# Side-chain swaps in a minibinder against an archaeal TFIIS-type domain-containing protein

The target is a TFIIS-type domain-containing protein from Archaea.

Target sequence: MMKKETVRKSMTYTIDLTKIDGDGAFPCPKCGTIISPDDESEETYQIVETKVKDDELAELMLTCNKCGCTIKLTGFLSQPES

Starting binder sequence: NLRRMHRELQRIQRKVFRDFFYHFKEIRRLMRLGRSGRMSRREAMRRIERHMMMMRMLAMIAREAHEPWQMVMRMMRLAAALQ

Computed backbone of the complex, before any changes:
């Protein structure tokens, strides 16, 4: 049993924002296309869903426009590291 | 029309993402300054709190825009299915 049986055909990758260095750009985990928050072209990625928990941004779901995979960004609520 | 509304709502979501990440990066920078001693820890935390407040405001904007955006997507799908 996989608790994700309904999502086995939709590839969803999770990227922790606390692990991203530099300007926030990261490669699509499936195809390698660089996705950046500063990209204003609208041709690289599309926001699919924004989840808010306790009045804070918890998850951001986007689609890579090159390969179609879904990327879940997490780590928005991470504590400062020690 | 629906396509225009979708584009505008998508632009809002992308702007929220961009601005959120700017504040996120600033928090990381301020943490490094506080740990290295280049800025007092009290001052670093004070500035970090301001950035966190901005991120909460951005989260509220994203929440407000989410429902209209999902409705527009649903309406566009229904319109296509009726062709």
């Amino acid at each position: 049993m996989m608790k994700k049986e309904t999502v086995r055909k939709s590839m969803t990758y999770t990227i922790d924002l606390t692990k991203i260095d530099g300007d926030g750009a990261f490669p699509c985990p499936k195809c390698g296309t660089i996705i950046s928050p500063d990209d204003e072209s609208e041709e690289t990625y599309q926001i699919v869903e924004t989840k808010v928990k306790d009045d804070e941004l918890a998850e951001l779901m986007l689609t890579c426009n090159k390969c179609g995979c879904t990327i879940k960004l997490t780590g928005f609520l991470s504590q400062p590291e020690s | 029309n629906l396509r225009r509304m979708h584009r505008e709502l998508q632009r809002i979501q992308r702007k929220v993402f961009r601005d959120f990440f700017y504040h996120f990066k600033e928090i990381r920078r301020l943490m490094r300054l506080g740990r290295s001693g280049r800025m007092s820890r009290r001052e670093a935390m004070r500035r970090i709190e301001r950035h966190m407040m901005m991120m909460r405001m951005l989260a509220m904007i994203a929440r407000e825009a989410h429902e209209p955006w999902q409705m527009v997507m649903r309406m566009m799908r229904l319109a296509a299915a009726l062709q």

All structures and binding effects described here are computed estimates, and none has been tested by experiment.

## 1. F to V at position 17

The first candidate swaps F to V at position 17, in helix 1 of the starting binder, which serves as the initial baseline. F17 rests against target P37, Y45, L60 and L73. The swap pushes predicted binding downward and is dropped. The candidate cannot be placed reliably on the target, but valine is probably too short to fill this hydrophobic patch.

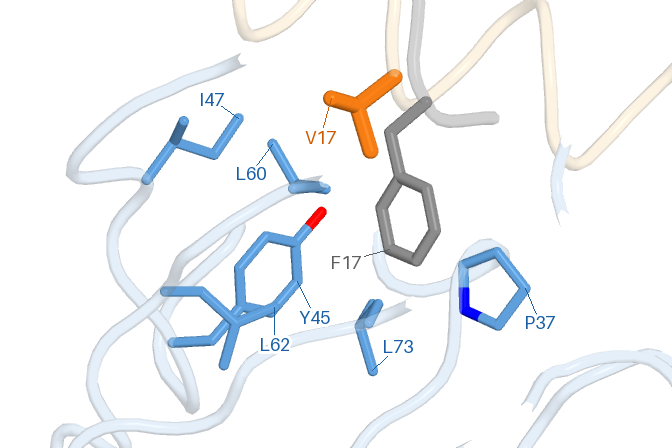
F to V at binder position 17, with the old side chain gray, the new one orange and target residues, including P37, Y45, L60 and L73, blue. The close-ups each come from a single predicted structure, whose polar contacts are dashed; the text follows the consensus of the predictions, so the two can differ.

## 2. R to H at position 56

In helix 2, binder R56 forms a salt bridge with target E56. With histidine there, predicted affinity is about the same as the baseline's, and R56 stays. H56 lies against target D55 instead, suggesting that the salt bridge is dispensable.

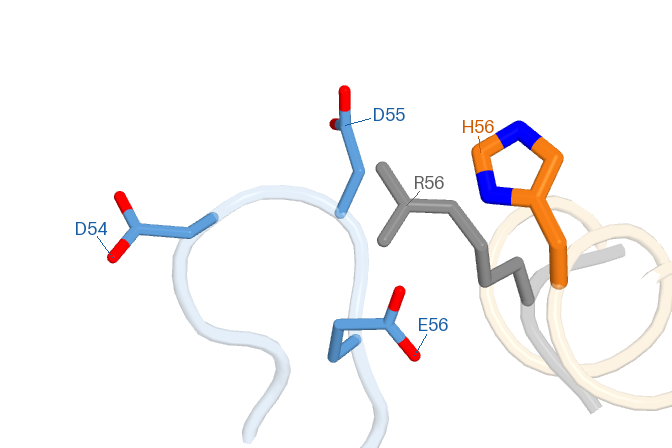
R to H at binder position 56, beside target D54, D55 and E56.

## 3. R to N at position 14

Binder R14, in helix 1, hydrogen-bonds to the backbone of target D39 and Y45 and contacts E42, Y45 and I47. The asparagine candidate shows a loss in predicted affinity and is set aside. Its binding geometry is uncertain. A short, neutral amide plausibly lacks the reach and charge that suit this acidic loop.

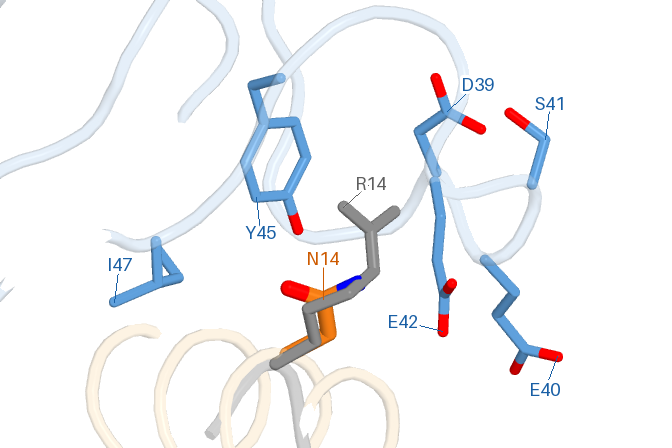
R to N at binder position 14, near target D39, E42, Y45 and I47.

## 4. R to E at position 14 and H to Y at position 66

Binder R14 reaches the target backbone at D39 and Y45, while H66, in helix 2, only grazes target E49 and T50. The paired swaps give a large predicted regression from the baseline, and neither is kept. No dependable model of the complex emerges. Repulsion between glutamate and the acidic loop is a likely cause, although the tyrosine may also contribute.

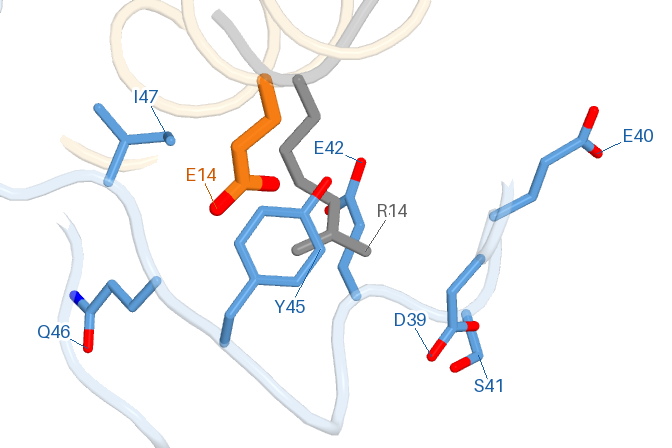
R to E at binder position 14, near target D39, E40, E42 and Y45.

## 5. Q to L at position 13 and F to G at position 24

In helix 1, binder Q13 contacts target I47 and hydrogen-bonds to T50, while binder F24 lies against target L17 and T18. Together the swaps push predicted binding upward, and this candidate becomes the baseline.

L13 still meets target I47 but makes no hydrogen bond, and G24 has no lasting contact. Binder F17 now reaches target L17. Leucine may suit the nonpolar I47, or removing the ring may let the helix settle more favorably; the two effects cannot be separated here.

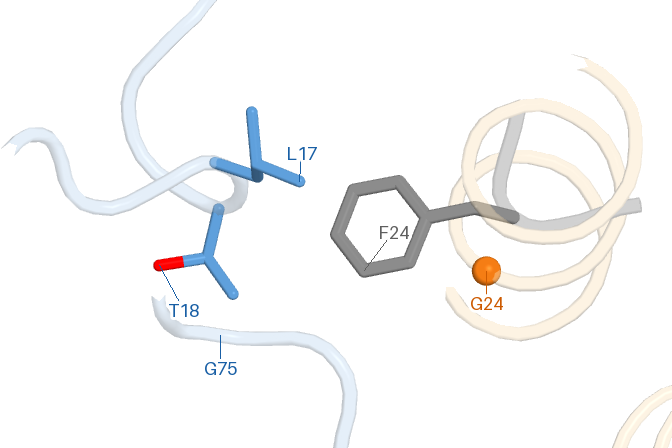
F to G at binder position 24, beside target L17, T18 and G75.

## 6. L to H at position 13

Binder L13 sits against target I47. The histidine candidate's computed affinity roughly matches the baseline's, so leucine remains. H13 keeps that contact, while binder R14 picks up target I47 and binder W69 picks up target E49. Position 13 apparently does not require a strictly hydrophobic side chain.

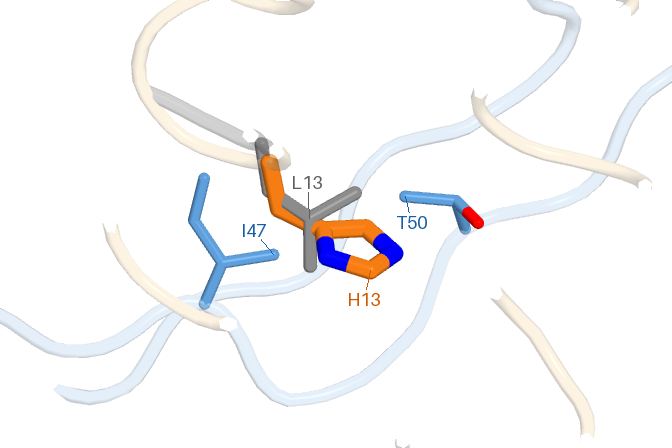
L to H at binder position 13, beside target I47 and T50.

## 7. R to N at position 7 and F to W at position 21

In helix 1, binder R7 forms a salt bridge with target E42, and binder F21 covers target L17, D23 and G24. This candidate shows essentially no change in predicted affinity, and the baseline stands.

N7 has no stable partner. W21 adds target I20 and P37 and a hydrogen bond to the D23 backbone. Binder R14 and A62 gain hydrogen bonds to target E42 and T50, respectively, but binder F17 loses target L17. Gains and losses may cancel, or both swaps may matter little.

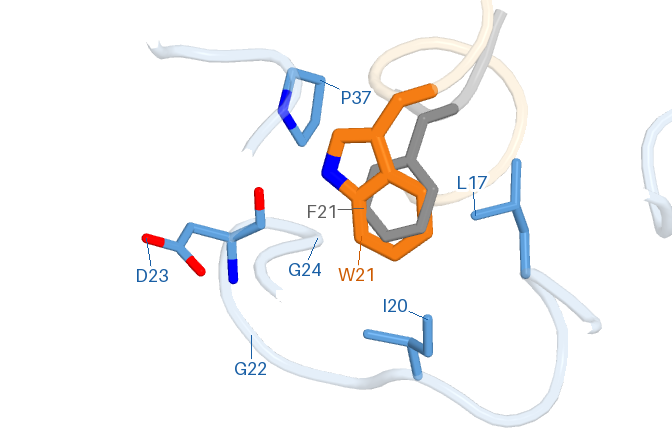
F to W at binder position 21, among target L17, I20, D23, G24 and P37.

## 8. Q to Y at position 10

Binder Q10, in helix 1, lies along target Q46 and I47 and hydrogen-bonds to the I47 backbone. Tyrosine brings a predicted regression from the baseline and is discarded. The complex is too uncertain to assign new contacts, but a bulky, rigid ring may fit poorly where an amide bonds to the target strand.

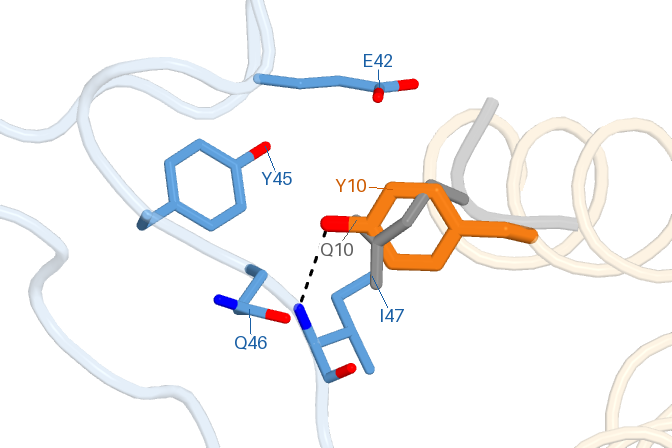
Q to Y at binder position 10, near target E42, Y45, Q46 and I47.

## 9. F to G at position 20

Binder F20, in helix 1, presses against target L57 and F76. The swap to glycine pushes predicted binding sharply upward and is carried forward.

G20 only brushes target F76, but contacts appear elsewhere: binder V16 with target L57, binder F21 with target G22, and binder M52 with target L77. Glycine usually costs helix stability, so the gain suggests that the ring acts as a wedge, holding its neighbors away from the target.

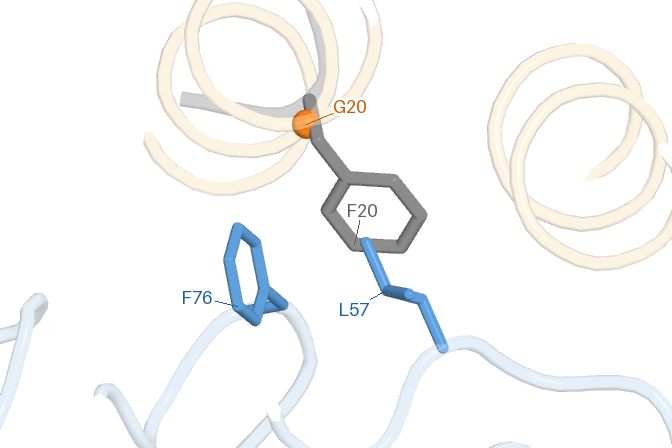
F to G at binder position 20, beside target L57 and F76.

## 10. I to T at position 27 and A to E at position 59

Binder I27, in helix 1, has marginal contact with target L77. Binder A59, in helix 2, nestles against target V52, E56 and L57. With both swaps, predicted affinity is far lower than the baseline's, and the pair is rejected.

T27 makes no persistent contact. E59 meets target V52, D55 and E56, loses L57, and brings its negative charge close to D55. Repulsion and crowding there probably account for the loss, though a contribution from T27 cannot be excluded.

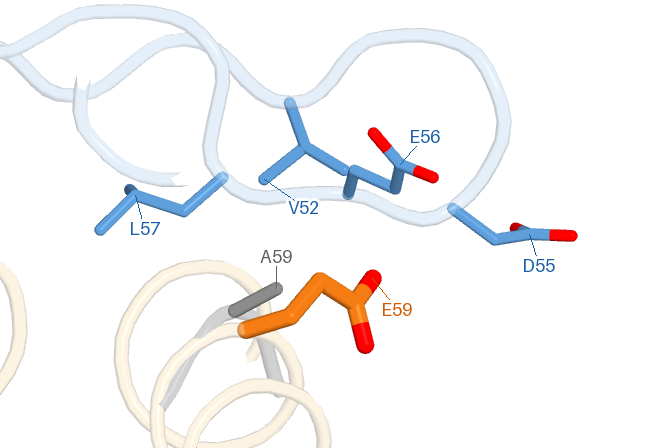
A to E at binder position 59, among target V52, D55, E56 and L57.

## 11. Q to N at position 10

Binder Q10 touches target Q46 and I47 and bonds to the latter's backbone. The asparagine candidate shows no clear change in modelled affinity, so Q10 is retained. N10 hydrogen-bonds to target E42 and Q46 instead. Binder W69 shifts from target V48 to Q46 and the I47 backbone, and binder Q70 bonds to the target V48 backbone. Unlike tyrosine, the shorter amide seems to find an equivalent arrangement.

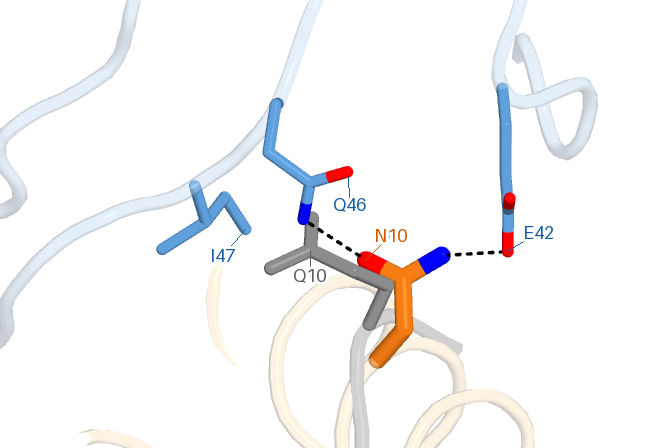
Q to N at binder position 10, beside target E42, Q46 and I47.

## 12. W to L at position 69

Binder W69, in helix 2, leans on target V48. Leucine yields a predicted improvement and joins the baseline. L69 keeps the contact, while binder M73 also reaches V48 and binder Q70 hydrogen-bonds to its backbone. Binder L13 gains target T50. The smaller hydrophobic side chain likely lets surrounding residues approach the target strand.

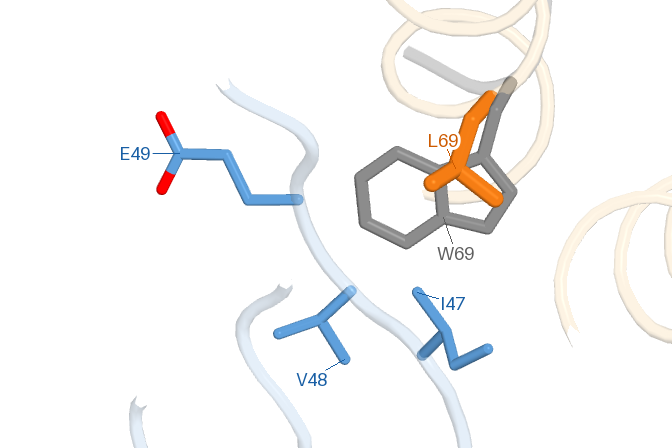
W to L at binder position 69, beside target I47, V48 and E49.

## 13. R to T at position 28

Binder R28, in helix 1, contacts target T18. Threonine leaves predicted binding about where it is and is not adopted. T28 hydrogen-bonds to target S78, and binder K25 trades its bond to the target backbone at G22 for bonds at L17, T18 and I20. These polar contacts may add little because they replace similar bonds to water.

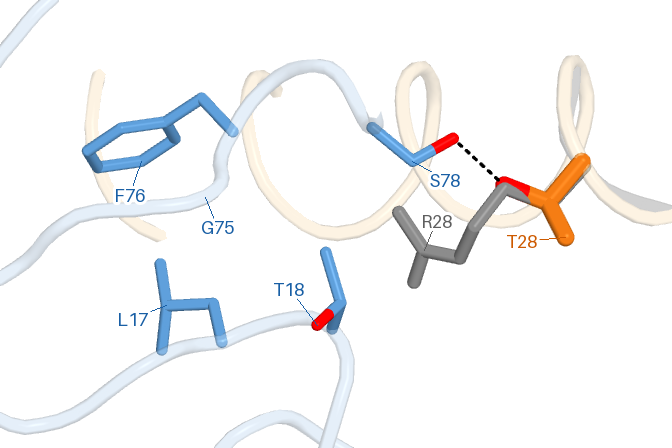
R to T at binder position 28, near target L17, T18 and S78.

## 14. R to K at position 56 and A to S at position 59

In the current baseline, binder R56 only skims target D55, and binder A59 sits against target V52, E56 and L57. This candidate's predicted affinity is comparable to the baseline's, and neither swap is kept. K56 rests on target D55, while S59 preserves alanine's contacts and bonds to the D55 backbone. Serine probably fits because it is small and uncharged.

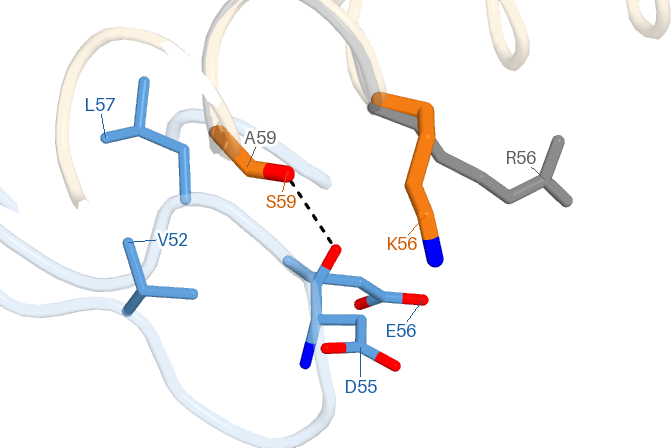
A to S at binder position 59 and R to K at position 56, with target V52, D55, E56 and L57.

## 15. R to T at position 63

Binder R63, in helix 2, contacts target V52 and forms a salt bridge with D55. The threonine candidate shows little change in computed affinity, so arginine stays. T63 hardly reaches target V52, and binder R7 loses target E42. The contacts do not explain why these losses are tolerated.

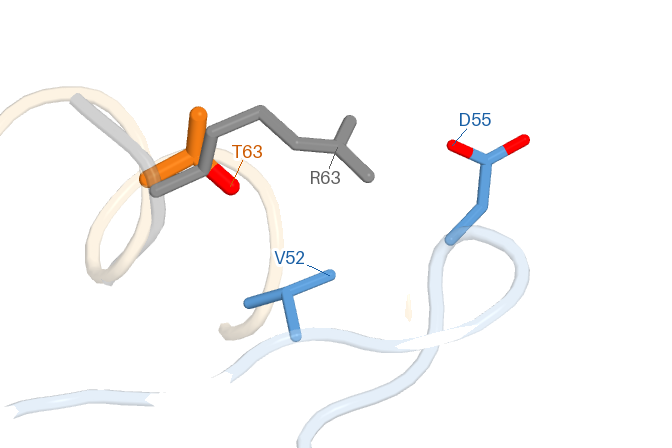
R to T at binder position 63, beside target V52 and D55.

## 16. F to W at position 17

Binder F17 is now surrounded by target L17, P37, Y45, L60, L73 and F76. Tryptophan produces no appreciable predicted change from the baseline, which keeps F17. W17 gives up target L17 but adds F26, I35, S36 and L62. Given the loss with valine, the pocket appears to need a large hydrophobic group, with either aromatic residue sufficient.

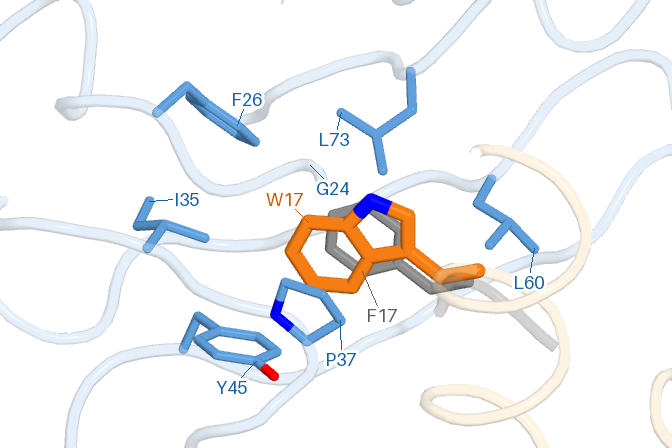
F to W at binder position 17, among target F26, I35, P37, Y45, L60 and L73.

## 17. R to K at position 14

In this baseline, binder R14 lies against target Y45 and forms a salt bridge with E42. Lysine moves predicted binding neither up nor down to any clear degree, and R14 remains.

K14 bonds to the target backbone at D39, S41 and Y45 and touches E40. Binder H6 and R18 gain hydrogen bonds, while binder R7 loses target E42 and binder F17 loses target Y45. Alongside the asparagine and glutamate candidates, this suggests that a long, positive side chain is what matters.

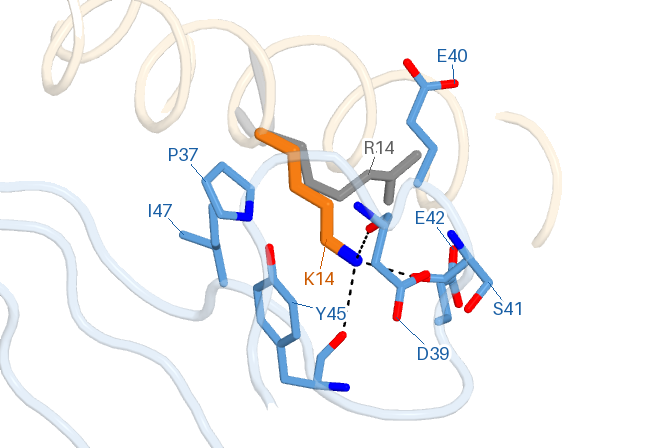
R to K at binder position 14, near target D39, E40, S41, E42 and Y45.

## What the predictions favor

The best design is candidate 12, which is predicted to bind far better than the start. It carries Q to L at position 13, F to G at positions 20 and 24, and W to L at position 69.

Final binder sequence: NLRRMHRELQRILRKVFRDGFYHGKEIRRLMRLGRSGRMSRREAMRRIERHMMMMRMLAMIAREAHEPLQMVMRMMRLAAALQ

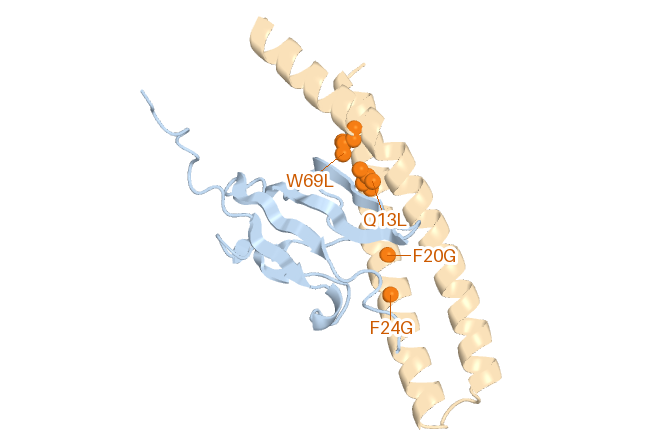
The whole final complex, with the target pale blue, the binder pale orange and the side chains that differ from the start as orange spheres.

The predictions favor an interface anchored by binder helix 1. Position 17 needs a large hydrophobic residue, F or W, in the pocket around target P37, L60 and L73, with aromatic position 21 covering the adjoining loop. Position 14 is best served by R or K facing the target's acidic loop, and position 10 by an amide, Q or N, beside target Q46.

Around these anchors, the models prefer less bulk. Glycine at binder position 20 and leucine at 69 each bring neighboring residues into contact, while glycine at 24 is supported only jointly with leucine at 13. Position 59 accommodates a small, neutral A or S. Positions 13, 28, 56 and 63 tolerate the single swaps tried.

The predictions argue against short side chains at binder positions 14 and 17 and bulky rings at 10, 20 and 69. On the less direct evidence of paired swaps, they also disfavor negative charge at 14 and 59, both of which face acidic target residues.